# Nanobody mutations against an Lrp-family transcriptional regulator

A binder for this site on an Lrp-family DNA-binding transcriptional regulator had to cover a chemically mixed surface. Aromatic and aliphatic side chains on helix and strand lay beside polar and charged groups, so burying the nonpolar surface risked cutting its polar neighbors off from water. Nothing was assayed: all structures and effects on binding were model predictions.

Target sequence: MSDDAPDWTFKDRDTVILSELAADPQRSSRELTKILAEKHDIDVSHVTVSETIRRMREEGVFREAIVPNEKYYTFALFEFKFDPEHFADEWHDAMVSIRDDAHTLFYFLSDGEYQWKSVMMFESPEAQSKWIHEFYKHHGKVVSNLRNSAVHNVLKFRTDPELFERLGGE

Starting nanobody (VHH): EVQLVESGGGLVQPGGSLRLSCAASGYTGSFLMQGWYRQAPGKGREFVAAIDSSGTTYYADSVKGRFTISRDNSKNTVYLQMNSLRAEDTAVYYCAAFSDDEDLSSYWGQGTQVTVSS

Predicted complex (target, then binder):
Amino acid sequence: MSDDAPDWTFKDRDTVILSELAADPQRSSRELTKILAEKHDIDVSHVTVSETIRRMREEGVFREAIVPNEKYYTFALFEFKFDPEHFADEWHDAMVSIRDDAHTLFYFLSDGEYQWKSVMMFESPEAQSKWIHEFYKHHGKVVSNLRNSAVHNVLKFRTDPELFERLGGE
Amino acid sequence: EVQLVESGGGLVQPGGSLRLSCAASGYTGSFLMQGWYRQAPGKGREFVAAIDSSGTTYYADSVKGRFTISRDNSKNTVYLQMNSLRAEDTAVYYCAAFSDDEDLSSYWGQGTQVTVSS
């Protein structure tokens, strides 16, 4: 995907479509068409709805993923603190290794003491320990500290439809 | 496009002071980290000082107590105040900035010469 793709220009009905998809991502374009007509007084064909969703997906307006349930796996939050002395020469390789690792679900930069954060999932606690060992072995100079926290339960994993209204979709 | 421009280098006697500046342009937002590195002839580039997005500062042992890094966000400029300069501080000083976007980019200035001559 291009990082410089054109911005999507929202119509009012696009926001409604996103809201109803967020409420139930498995809804078909035909089901959405009925909801738009009955609940929102929007009269469009299911072909128009389907085409709109297709274009939003192509333009990257929303993200889609299947995420394993933490109850079957080892789920953890990782936080990394930069070591500025060695950072400049080696940071790219370290960051790419985390980004491209199959265990990484979310990977982001933030402000604060631990500037790198990743949400990772492993087949077992042993696999996690091995990953930590290998990361230190290959990239330990880049970080001054690494900490991780087990994720015992995911208490929410959804986008509330109301979010799009609050973000001002348009 | 992101550009970093260093200034403030020059010739100074031992014990003197210089203030280096690094003005950044073409970047909208915070860098993950910004810093100063130096390279003496025939040597590798070495870390001098850095400041991260939260304002935390870091120094190489060889410059602690003598150098101070600071940042003026209103001018998008990072400074290195160098006091009690020694002959060993002679080097080309480079400003660096490290992006917090998906490109994972490092940006470097062209360097400014600092010469400490007895």
């Amino acid at each position: 995907m291009s990082d410089d793709a054109p911005d999507w220009t929202f119509k009012d009905r696009d926001t409604v479509i996103l809201s109803e998809l967020a409420a139930d991502p498995q809804r078909s374009s035909r089901e959405l068409t009925k909801i738009l007509a009955e609940k929102h007084d929007i009269d469009v064909s299911h072909v128009t709805v389907s085409e709109t969703i297709r274009r939003m997906r192509e333009e990257g307006v929303f993200r889609e993923a299947i995420v394993p349930n933490e109850k079957y796996y080892t789920f953890a939050l990782f936080e990394f603190k930069f070591d500025p002395e060695h950072f400049a020469d080696e940071w790219h390789d370290a960051m790419v290794s985390i980004r491209d690792d199959a265990h990484t679900l979310f990977y982001f930069l933030s402000d604060g003491e631990y500037q790198w954060k990743s949400v990772m999932m492993f087949e077992s606690p042993e696999a996690q320990s091995k990953w930590i060992h290998e990361f230190y072995k290959h990239h330990g100079k880049v970080v001054s500290n690494l900490r991780n926290s087990a994720v015992h339960n995911v208490l929410k994993f959804r986008t509330d439809p109301e979010l799009f209204e609050r973000l001002g979709g348009e | 496009e992101v550009q970093l421009v260093e200034s403030g280098g020059g010739l100074v006697q031992p014990g003197g002071s210089l203030r280096l500046s690094c003005a950044a342009s073409g970047y909208t937002g915070s860098f993950l980290m910004q810093g100063w590195y130096r390279q003496a002839p025939g040597k590798g580039r070495e870390f001098v000082a850095a400041i991260d997005s939260s304002g935390t500062t870091y120094y190489a042992d060889s410059v602690k107590g003598r150098f101070t890094i600071s940042r003026d966000n209103s001018k998008n400029t990072v400074y290195l105040q160098m006091n009690s300069l020694r002959a060993e501080d002679t080097a080309v000083y480079y400003c660096a900035a490290f992006s917090d976007d998906e490109d994972l980019s490092s940006y470097w200035g062209q360097g400014t010469q600092v010469t400490v001559s007895s």

Residues were numbered sequentially along each chain, without an antibody numbering scheme. All mutations were in the nanobody, and each design was compared with the parent sequence, the best one up to that point.

At the outset, the nanobody's Leu32 and Met33 in CDR1 and Phe98 and Leu104 in CDR3 lay against a nonpolar patch around target Phe87 and Trp91. Its framework residues Tyr37 and Phe47, with Tyr58 in CDR2, met the target loop at Pro84.

## 1. p.Phe98Trp/p.Leu104Arg

This pair was expected to weaken binding. In the parent, CDR3 residue Phe98 lay against target Phe87, Ala88 and Trp91, while Leu104 covered target Trp91 and Met95. The mutant could not be placed reliably. Extra bulk or a charge on this nonpolar helix face may have interfered.

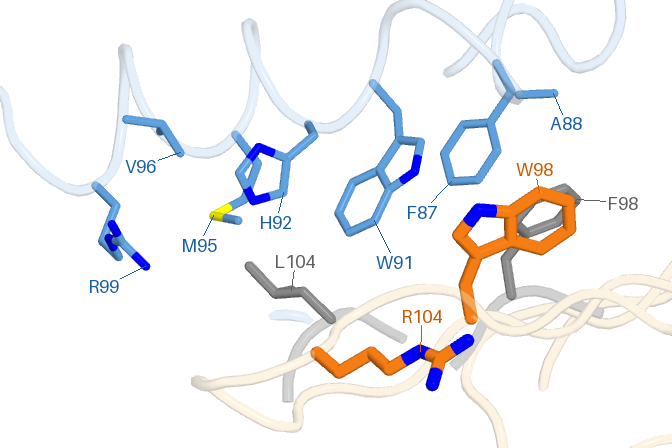
Close-up of p.Phe98Trp/p.Leu104Arg with target Phe87, Trp91 and Met95, showing old side chains in gray, new ones in orange and target residues in blue. These views use one predicted model apiece and draw its polar contacts as dashes; the discussion ignores those that don't recur across predictions.

## 2. p.Leu32Lys/p.Asp103Leu

When this pair was evaluated for binding, the prediction was strongly unfavorable. Leu32 had contacted target Phe82, Trp91, Leu109 and Gln115, whereas CDR3's Asp103 only grazed target His92. No trustworthy complex emerged. Burying lysine's charge among nonpolar side chains was a plausible cost, although it was not isolated.

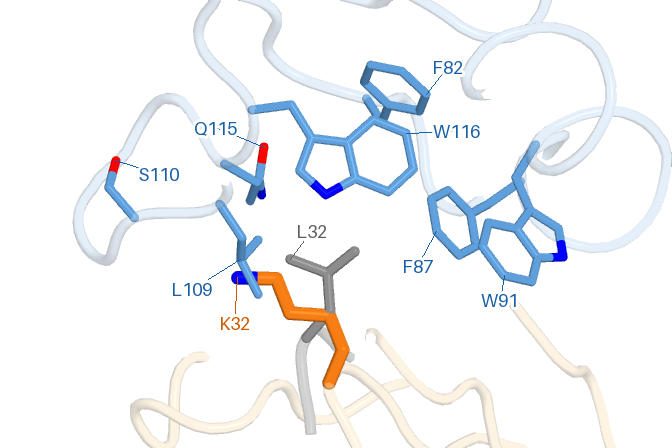
p.Leu32Lys with target Phe82, Trp91, Leu109 and Gln115.

## 3. p.Ser99Asn/p.Leu104Ile

Compared with the parent sequence, this design showed a predicted loss of affinity. CDR3's Ser99 had been marginal to target Trp91 and Leu109, and the binding geometry now became uncertain. Isoleucine kept position 104 nonpolar, so its branching near the backbone or the new asparagine may have disturbed the loop.

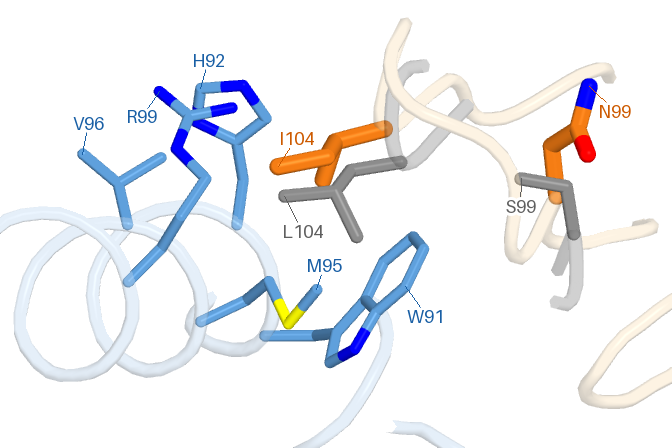
p.Ser99Asn/p.Leu104Ile with target Trp91, His92 and Met95.

## 4. p.Leu104Glu/p.Ser105Ile

With the parent as baseline, these mutations lowered computed affinity. Leu104 had supplied nonpolar contact and a backbone hydrogen bond to target His92, while Ser105 merely brushed target Trp91. The new arrangement was unresolved, but a carboxylate seemed a poor substitute for leucine beside target Trp91 and Met95.

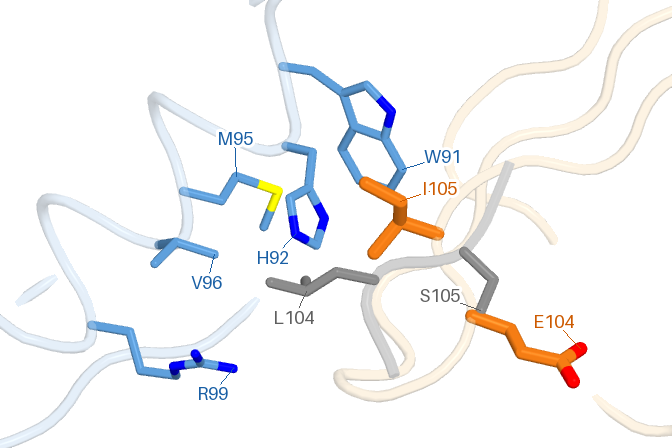
p.Leu104Glu/p.Ser105Ile laid onto the parent's pose, with target Trp91, His92 and Met95.

## 5. p.Tyr58Gln/p.Asp101Phe

These mutations were expected to weaken binding. Gln58 still met target Pro84, and CDR3 position 101 traded a glancing contact with target Leu109 for one with Met95. Nanobody Ser54 reached target Asp111, but Leu32 lost target Phe82, and Leu104 now rested against target His92 without its hydrogen bond. The added phenylalanine apparently buried too little to compensate.

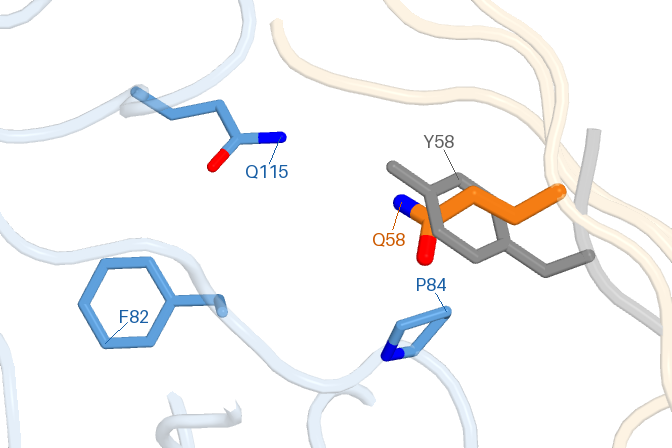
p.Tyr58Gln with target Phe82, Pro84 and Gln115.

## 6. p.Tyr58Val/p.Leu104His

The predicted effect of this pair on binding was strongly unfavorable. It removed the ring beside target Pro84 and put a polar imidazole in place of the leucine on target Trp91 and Met95. No dependable pose was found, perhaps because separate parts of the interface were compromised together.

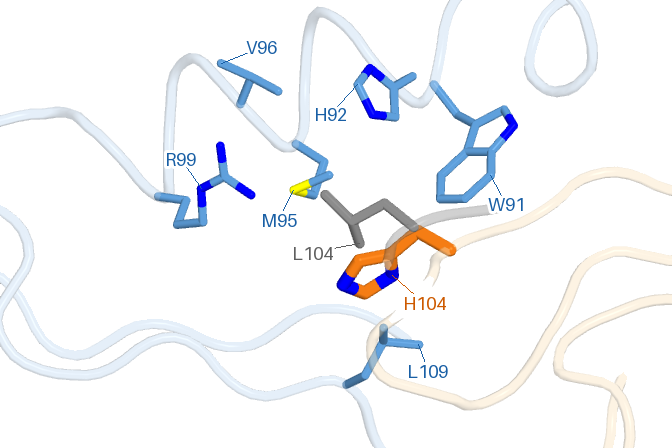
p.Leu104His with target Trp91, His92 and Met95.

## 7. p.Asp101Asn

Relative to the parent sequence, this design showed essentially no change in predicted affinity and was not kept. Asp101 had only skimmed target Leu109, and Asn101 made no persistent contact. The charge at this peripheral position appeared to matter little.

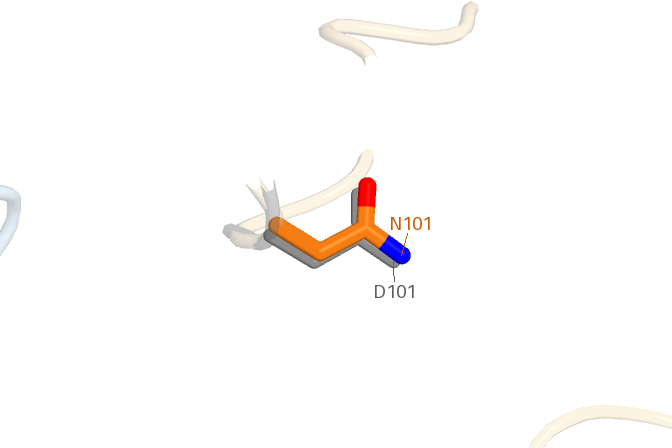
p.Asp101Asn, with no target residue close enough to be drawn.

## 8. p.Tyr58Leu

Against the parent baseline, p.Tyr58Leu lowered modelled affinity. Leucine retained contact with target Pro84, and nanobody Ala50 joined it, so lost partners did not explain the result. Aromatic faces stack well on proline rings, and this single mutation suggested that leucine made a poorer fit.

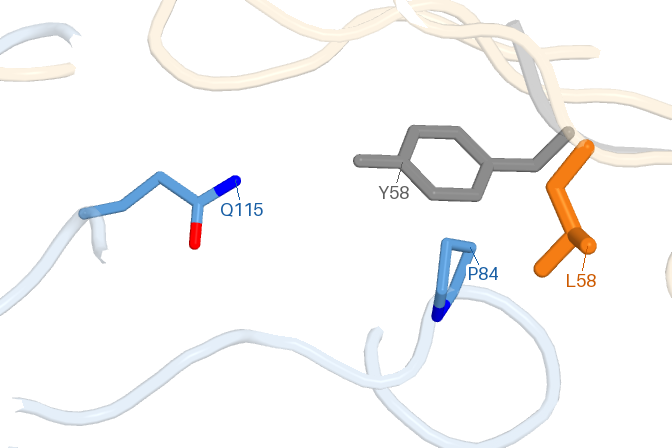
p.Tyr58Leu with target Pro84 and Gln115.

## 9. p.Asp100Arg/p.Leu104Asn

This combination was expected to weaken binding. It reversed the charge of CDR3's Asp100, which had lain at the fringe of target Leu109, and replaced Leu104 with a small amide. The complex was too uncertain to interpret, though asparagine would probably cover target Trp91 and Met95 less well.

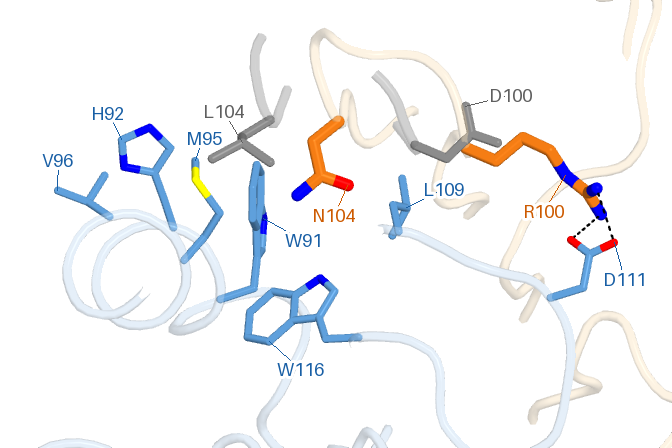
p.Asp100Arg/p.Leu104Asn with target Trp91, Met95 and Leu109.

## 10. p.Met33Asp/p.Ser99Trp

Evaluated for binding, this pair drew a strongly unfavorable prediction. Met33 had rested against target Pro84 and Phe87, while Ser99 scarcely reached the target. The model gave no credible placement. A buried carboxylate at 33, crowding by tryptophan at 99, or both could have been responsible.

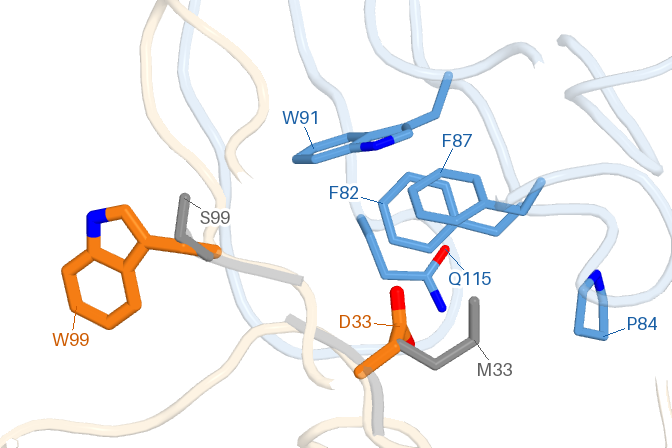
p.Met33Asp/p.Ser99Trp laid onto the parent's pose, with target Pro84, Phe87 and Trp91.

## 11. p.Leu104Tyr

The nanobody carrying p.Leu104Tyr showed about the same predicted affinity as the parent, which was retained. Tyrosine preserved leucine's contacts and extended along the target helix over His92, Val96 and Arg99. A larger ring evidently fitted, but the cost of partly burying its hydroxyl may have offset the added surface.

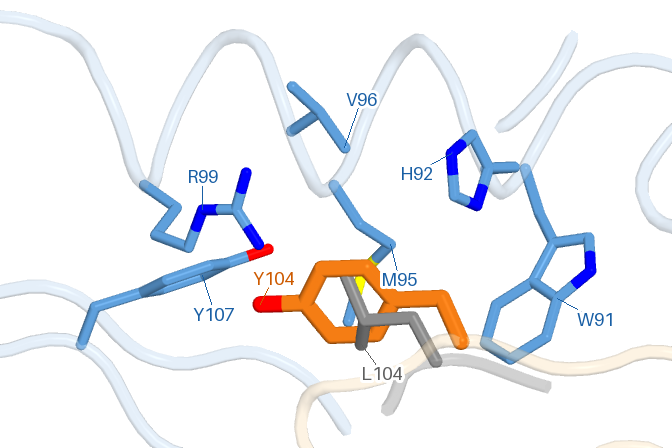
p.Leu104Tyr with target Trp91, His92, Met95, Val96 and Arg99.

## 12. p.Ser53Tyr/p.Leu104Phe

With the parent as baseline, this pair raised predicted affinity, and both mutations were carried forward. In CDR2, Ser53 had hardly reached target Asp111. Tyr53 lay against target Leu109 and Ser110 and hydrogen-bonded to the backbone of Ser110 and Asp111.

Phe104 kept leucine's contacts and added target Val96 and Arg99, while nanobody Glu102 gained a backbone hydrogen bond to that arginine. Each ring seemed suited to its surroundings, tyrosine at a polar loop and phenylalanine on a largely nonpolar helix face, but their contributions were not separated.

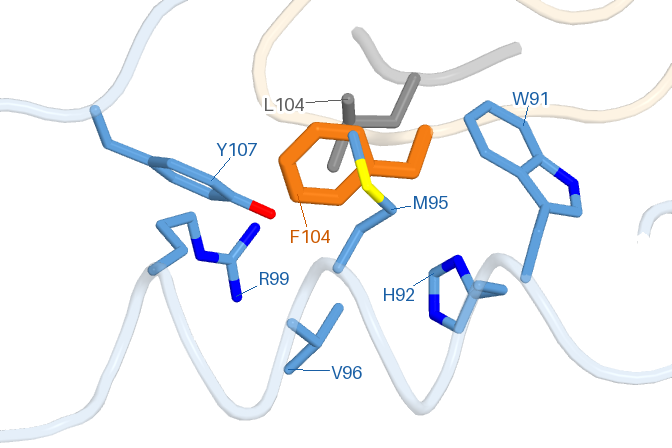
p.Leu104Phe with target Trp91, Met95, Val96 and Arg99.

## 13. p.Leu32Trp

This mutation was expected to leave binding about as it was, and it was not adopted. In the new parent, Leu32 contacted target Phe82, Phe87, Trp91 and Leu109. Tryptophan kept these, reached target Trp116 and hydrogen-bonded to target Gln115. The contacts did not explain why no gain followed.

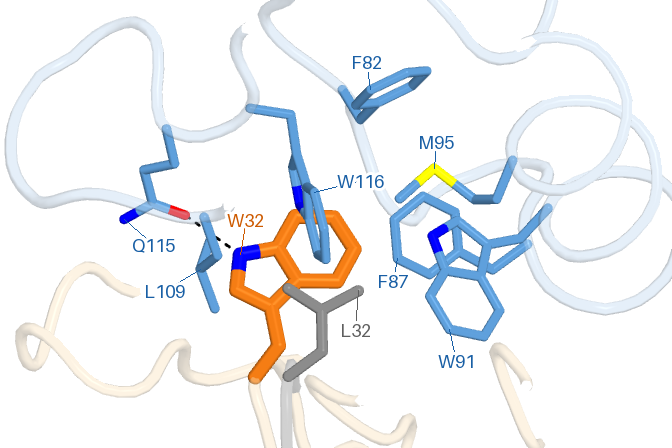
p.Leu32Trp with target Phe82, Phe87, Trp91, Leu109, Gln115 and Trp116.

## 14. p.Leu32Lys/p.Tyr58Ile

The computed verdict on binding for this pair was strongly unfavorable. Lys32 gave up leucine's nonpolar partners for contact with target Gln115 and Trp116, including a hydrogen bond to the glutamine. Ile58 stayed on target Pro84 but lacked the hydrogen bond Tyr58 made to Gln115 in this parent. Nanobody Asp100 gained contact with target Leu109, apparently too little to repay uncovering the aromatic patch and losing the ring at 58.

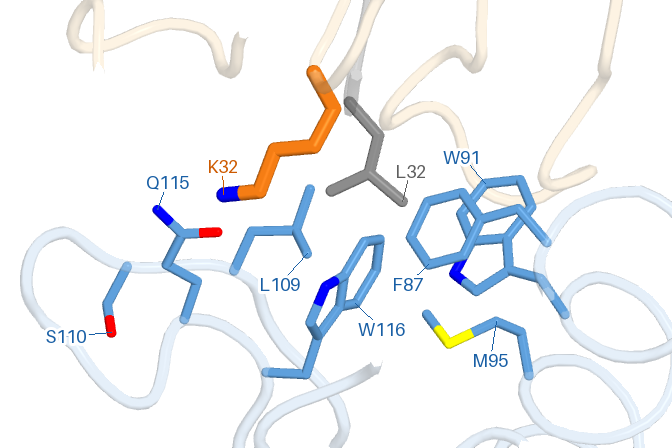
p.Leu32Lys with target Phe87, Trp91, Leu109, Gln115 and Trp116.

## 15. p.Leu32Tyr

Compared with the parent sequence, this design showed a predicted gain in affinity and became the new parent. Tyr32 kept target Phe87, Trp91 and Leu109 and exchanged Phe82 for Trp116. Nanobody Asp100 settled against target Leu109, although Phe104 lost its backbone hydrogen bond to target His92. Tyrosine may have filled this aromatic cluster better than leucine while being easier to accommodate than tryptophan.

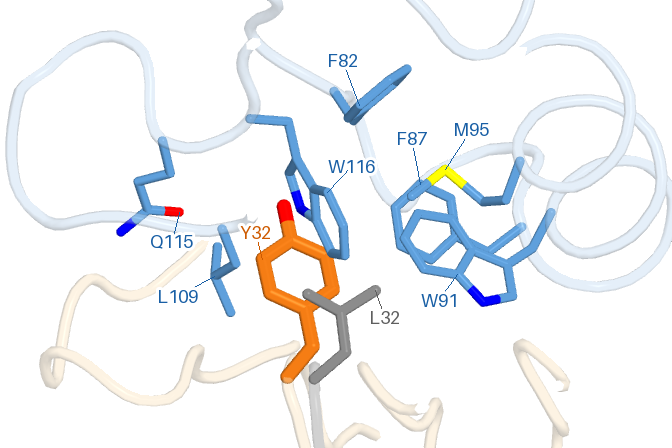
p.Leu32Tyr with target Phe82, Phe87, Trp91, Leu109 and Trp116.

## 16. p.Asp103Met/p.Phe104Leu

Against the updated baseline, these mutations lowered predicted affinity. Phe104 had spanned target Met95, Val96, Arg99, Tyr107 and Trp116, whereas leucine reached only Trp91 and Met95. Met103 just grazed target His92, losing the backbone hydrogen bond that Asp103 made there. Either loss could have outweighed a new contact between nanobody Ser54 and target Asp111.

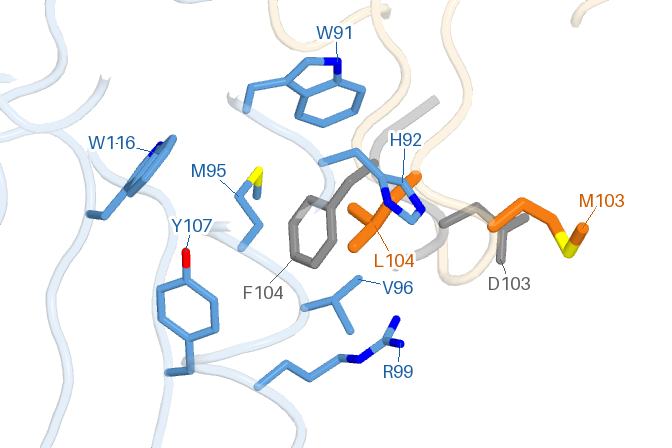
p.Asp103Met/p.Phe104Leu with target Trp91, His92, Met95, Val96, Arg99, Tyr107 and Trp116.

## 17. p.Thr56Ser/p.Asp100Val

This pair was expected to leave binding largely unchanged, so the parent stood. Neither residue at CDR2 position 56 held a lasting contact. Val100 kept aspartate's contact with target Trp116 but lost Leu109, while nanobody Tyr32 gained a hydrogen bond to target Gln115. These small changes may have balanced.

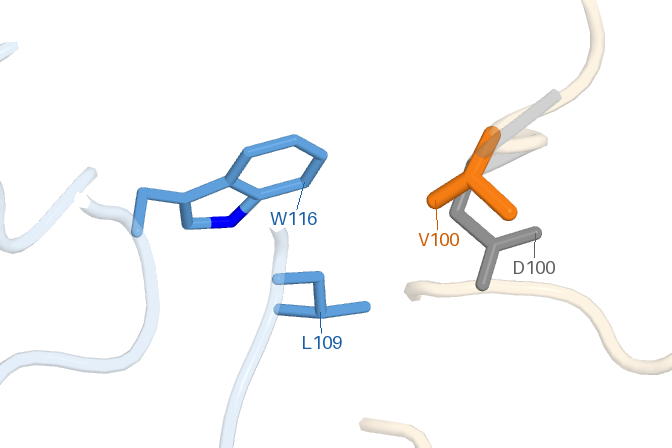
p.Asp100Val with target Leu109 and Trp116.

## 18. p.Phe98Ile/p.Asp100Glu

Assessed for its effect on binding, this pair was predicted to be unfavorable. Ile98 still met target Phe87 and Trp91, and Glu100 kept target Leu109 but lost Trp116. The pose shifted: nanobody Tyr32 left target Phe87, Phe47 left target Pro84, and Tyr53 lost its hydrogen bond to the target Ser110 backbone.

New contacts formed from nanobody Tyr32, Met33 and Tyr37 to target Gln115, Trp91 and the Glu85 backbone, respectively. The altered CDR3 side chains may have seated the whole nanobody less well.

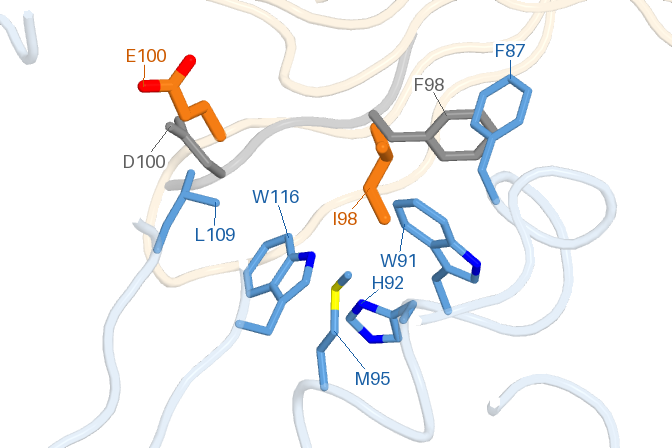
p.Phe98Ile/p.Asp100Glu with target Phe87, Trp91, Leu109 and Trp116.

## The final design and what the target favored

Design 15, carrying p.Leu32Tyr/p.Ser53Tyr/p.Leu104Phe, was the best overall. It was predicted to bind far better than the starting nanobody, with moderate confidence in the modelled interface.

Final sequence: EVQLVESGGGLVQPGGSLRLSCAASGYTGSFYMQGWYRQAPGKGREFVAAIDYSGTTYYADSVKGRFTISRDNSKNTVYLQMNSLRAEDTAVYYCAAFSDDEDFSSYWGQGTQVTVSS

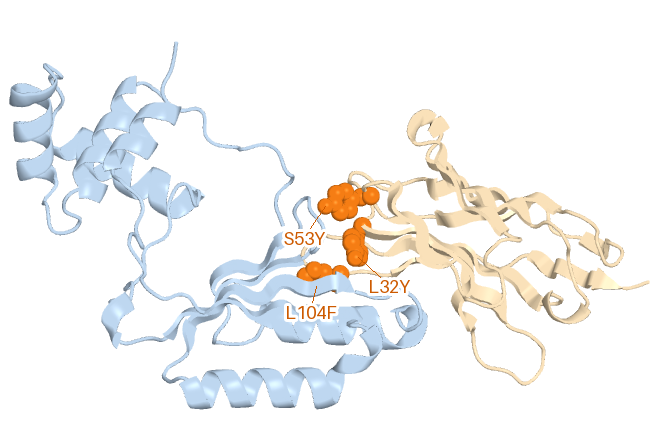
The final complex, with the target in pale blue, the nanobody in pale orange and side chains that differ from the start as orange spheres.

The predictions favored aromatic side chains of the right size across the target's nonpolar patch. Tyrosine at nanobody position 32 bridged target Phe87, Trp91, Leu109 and Trp116. Phenylalanine at 104, against target Met95, Val96, Arg99, Tyr107 and Trp116, was favored together with tyrosine at 53, which hydrogen-bonded to the target backbone at Ser110. Extra contacts alone were not enough, as Trp32 and Tyr104 showed.

The models also favored keeping the nanobody's Tyr58 on target Pro84 and, on evidence from paired mutations only, its Met33 and Phe98 on target Phe87. Nanobody positions 56 and 101 made little contact and tolerated conservative changes.

The predictions argued against nonaromatic replacements at 58 and against charges at 32, 33 or 104, or small polar side chains at 104. Most of those warnings came from double mutants, but they fitted a consistent picture of a nonpolar center best covered by well-fitting rings, with hydrogen bonds at its edges.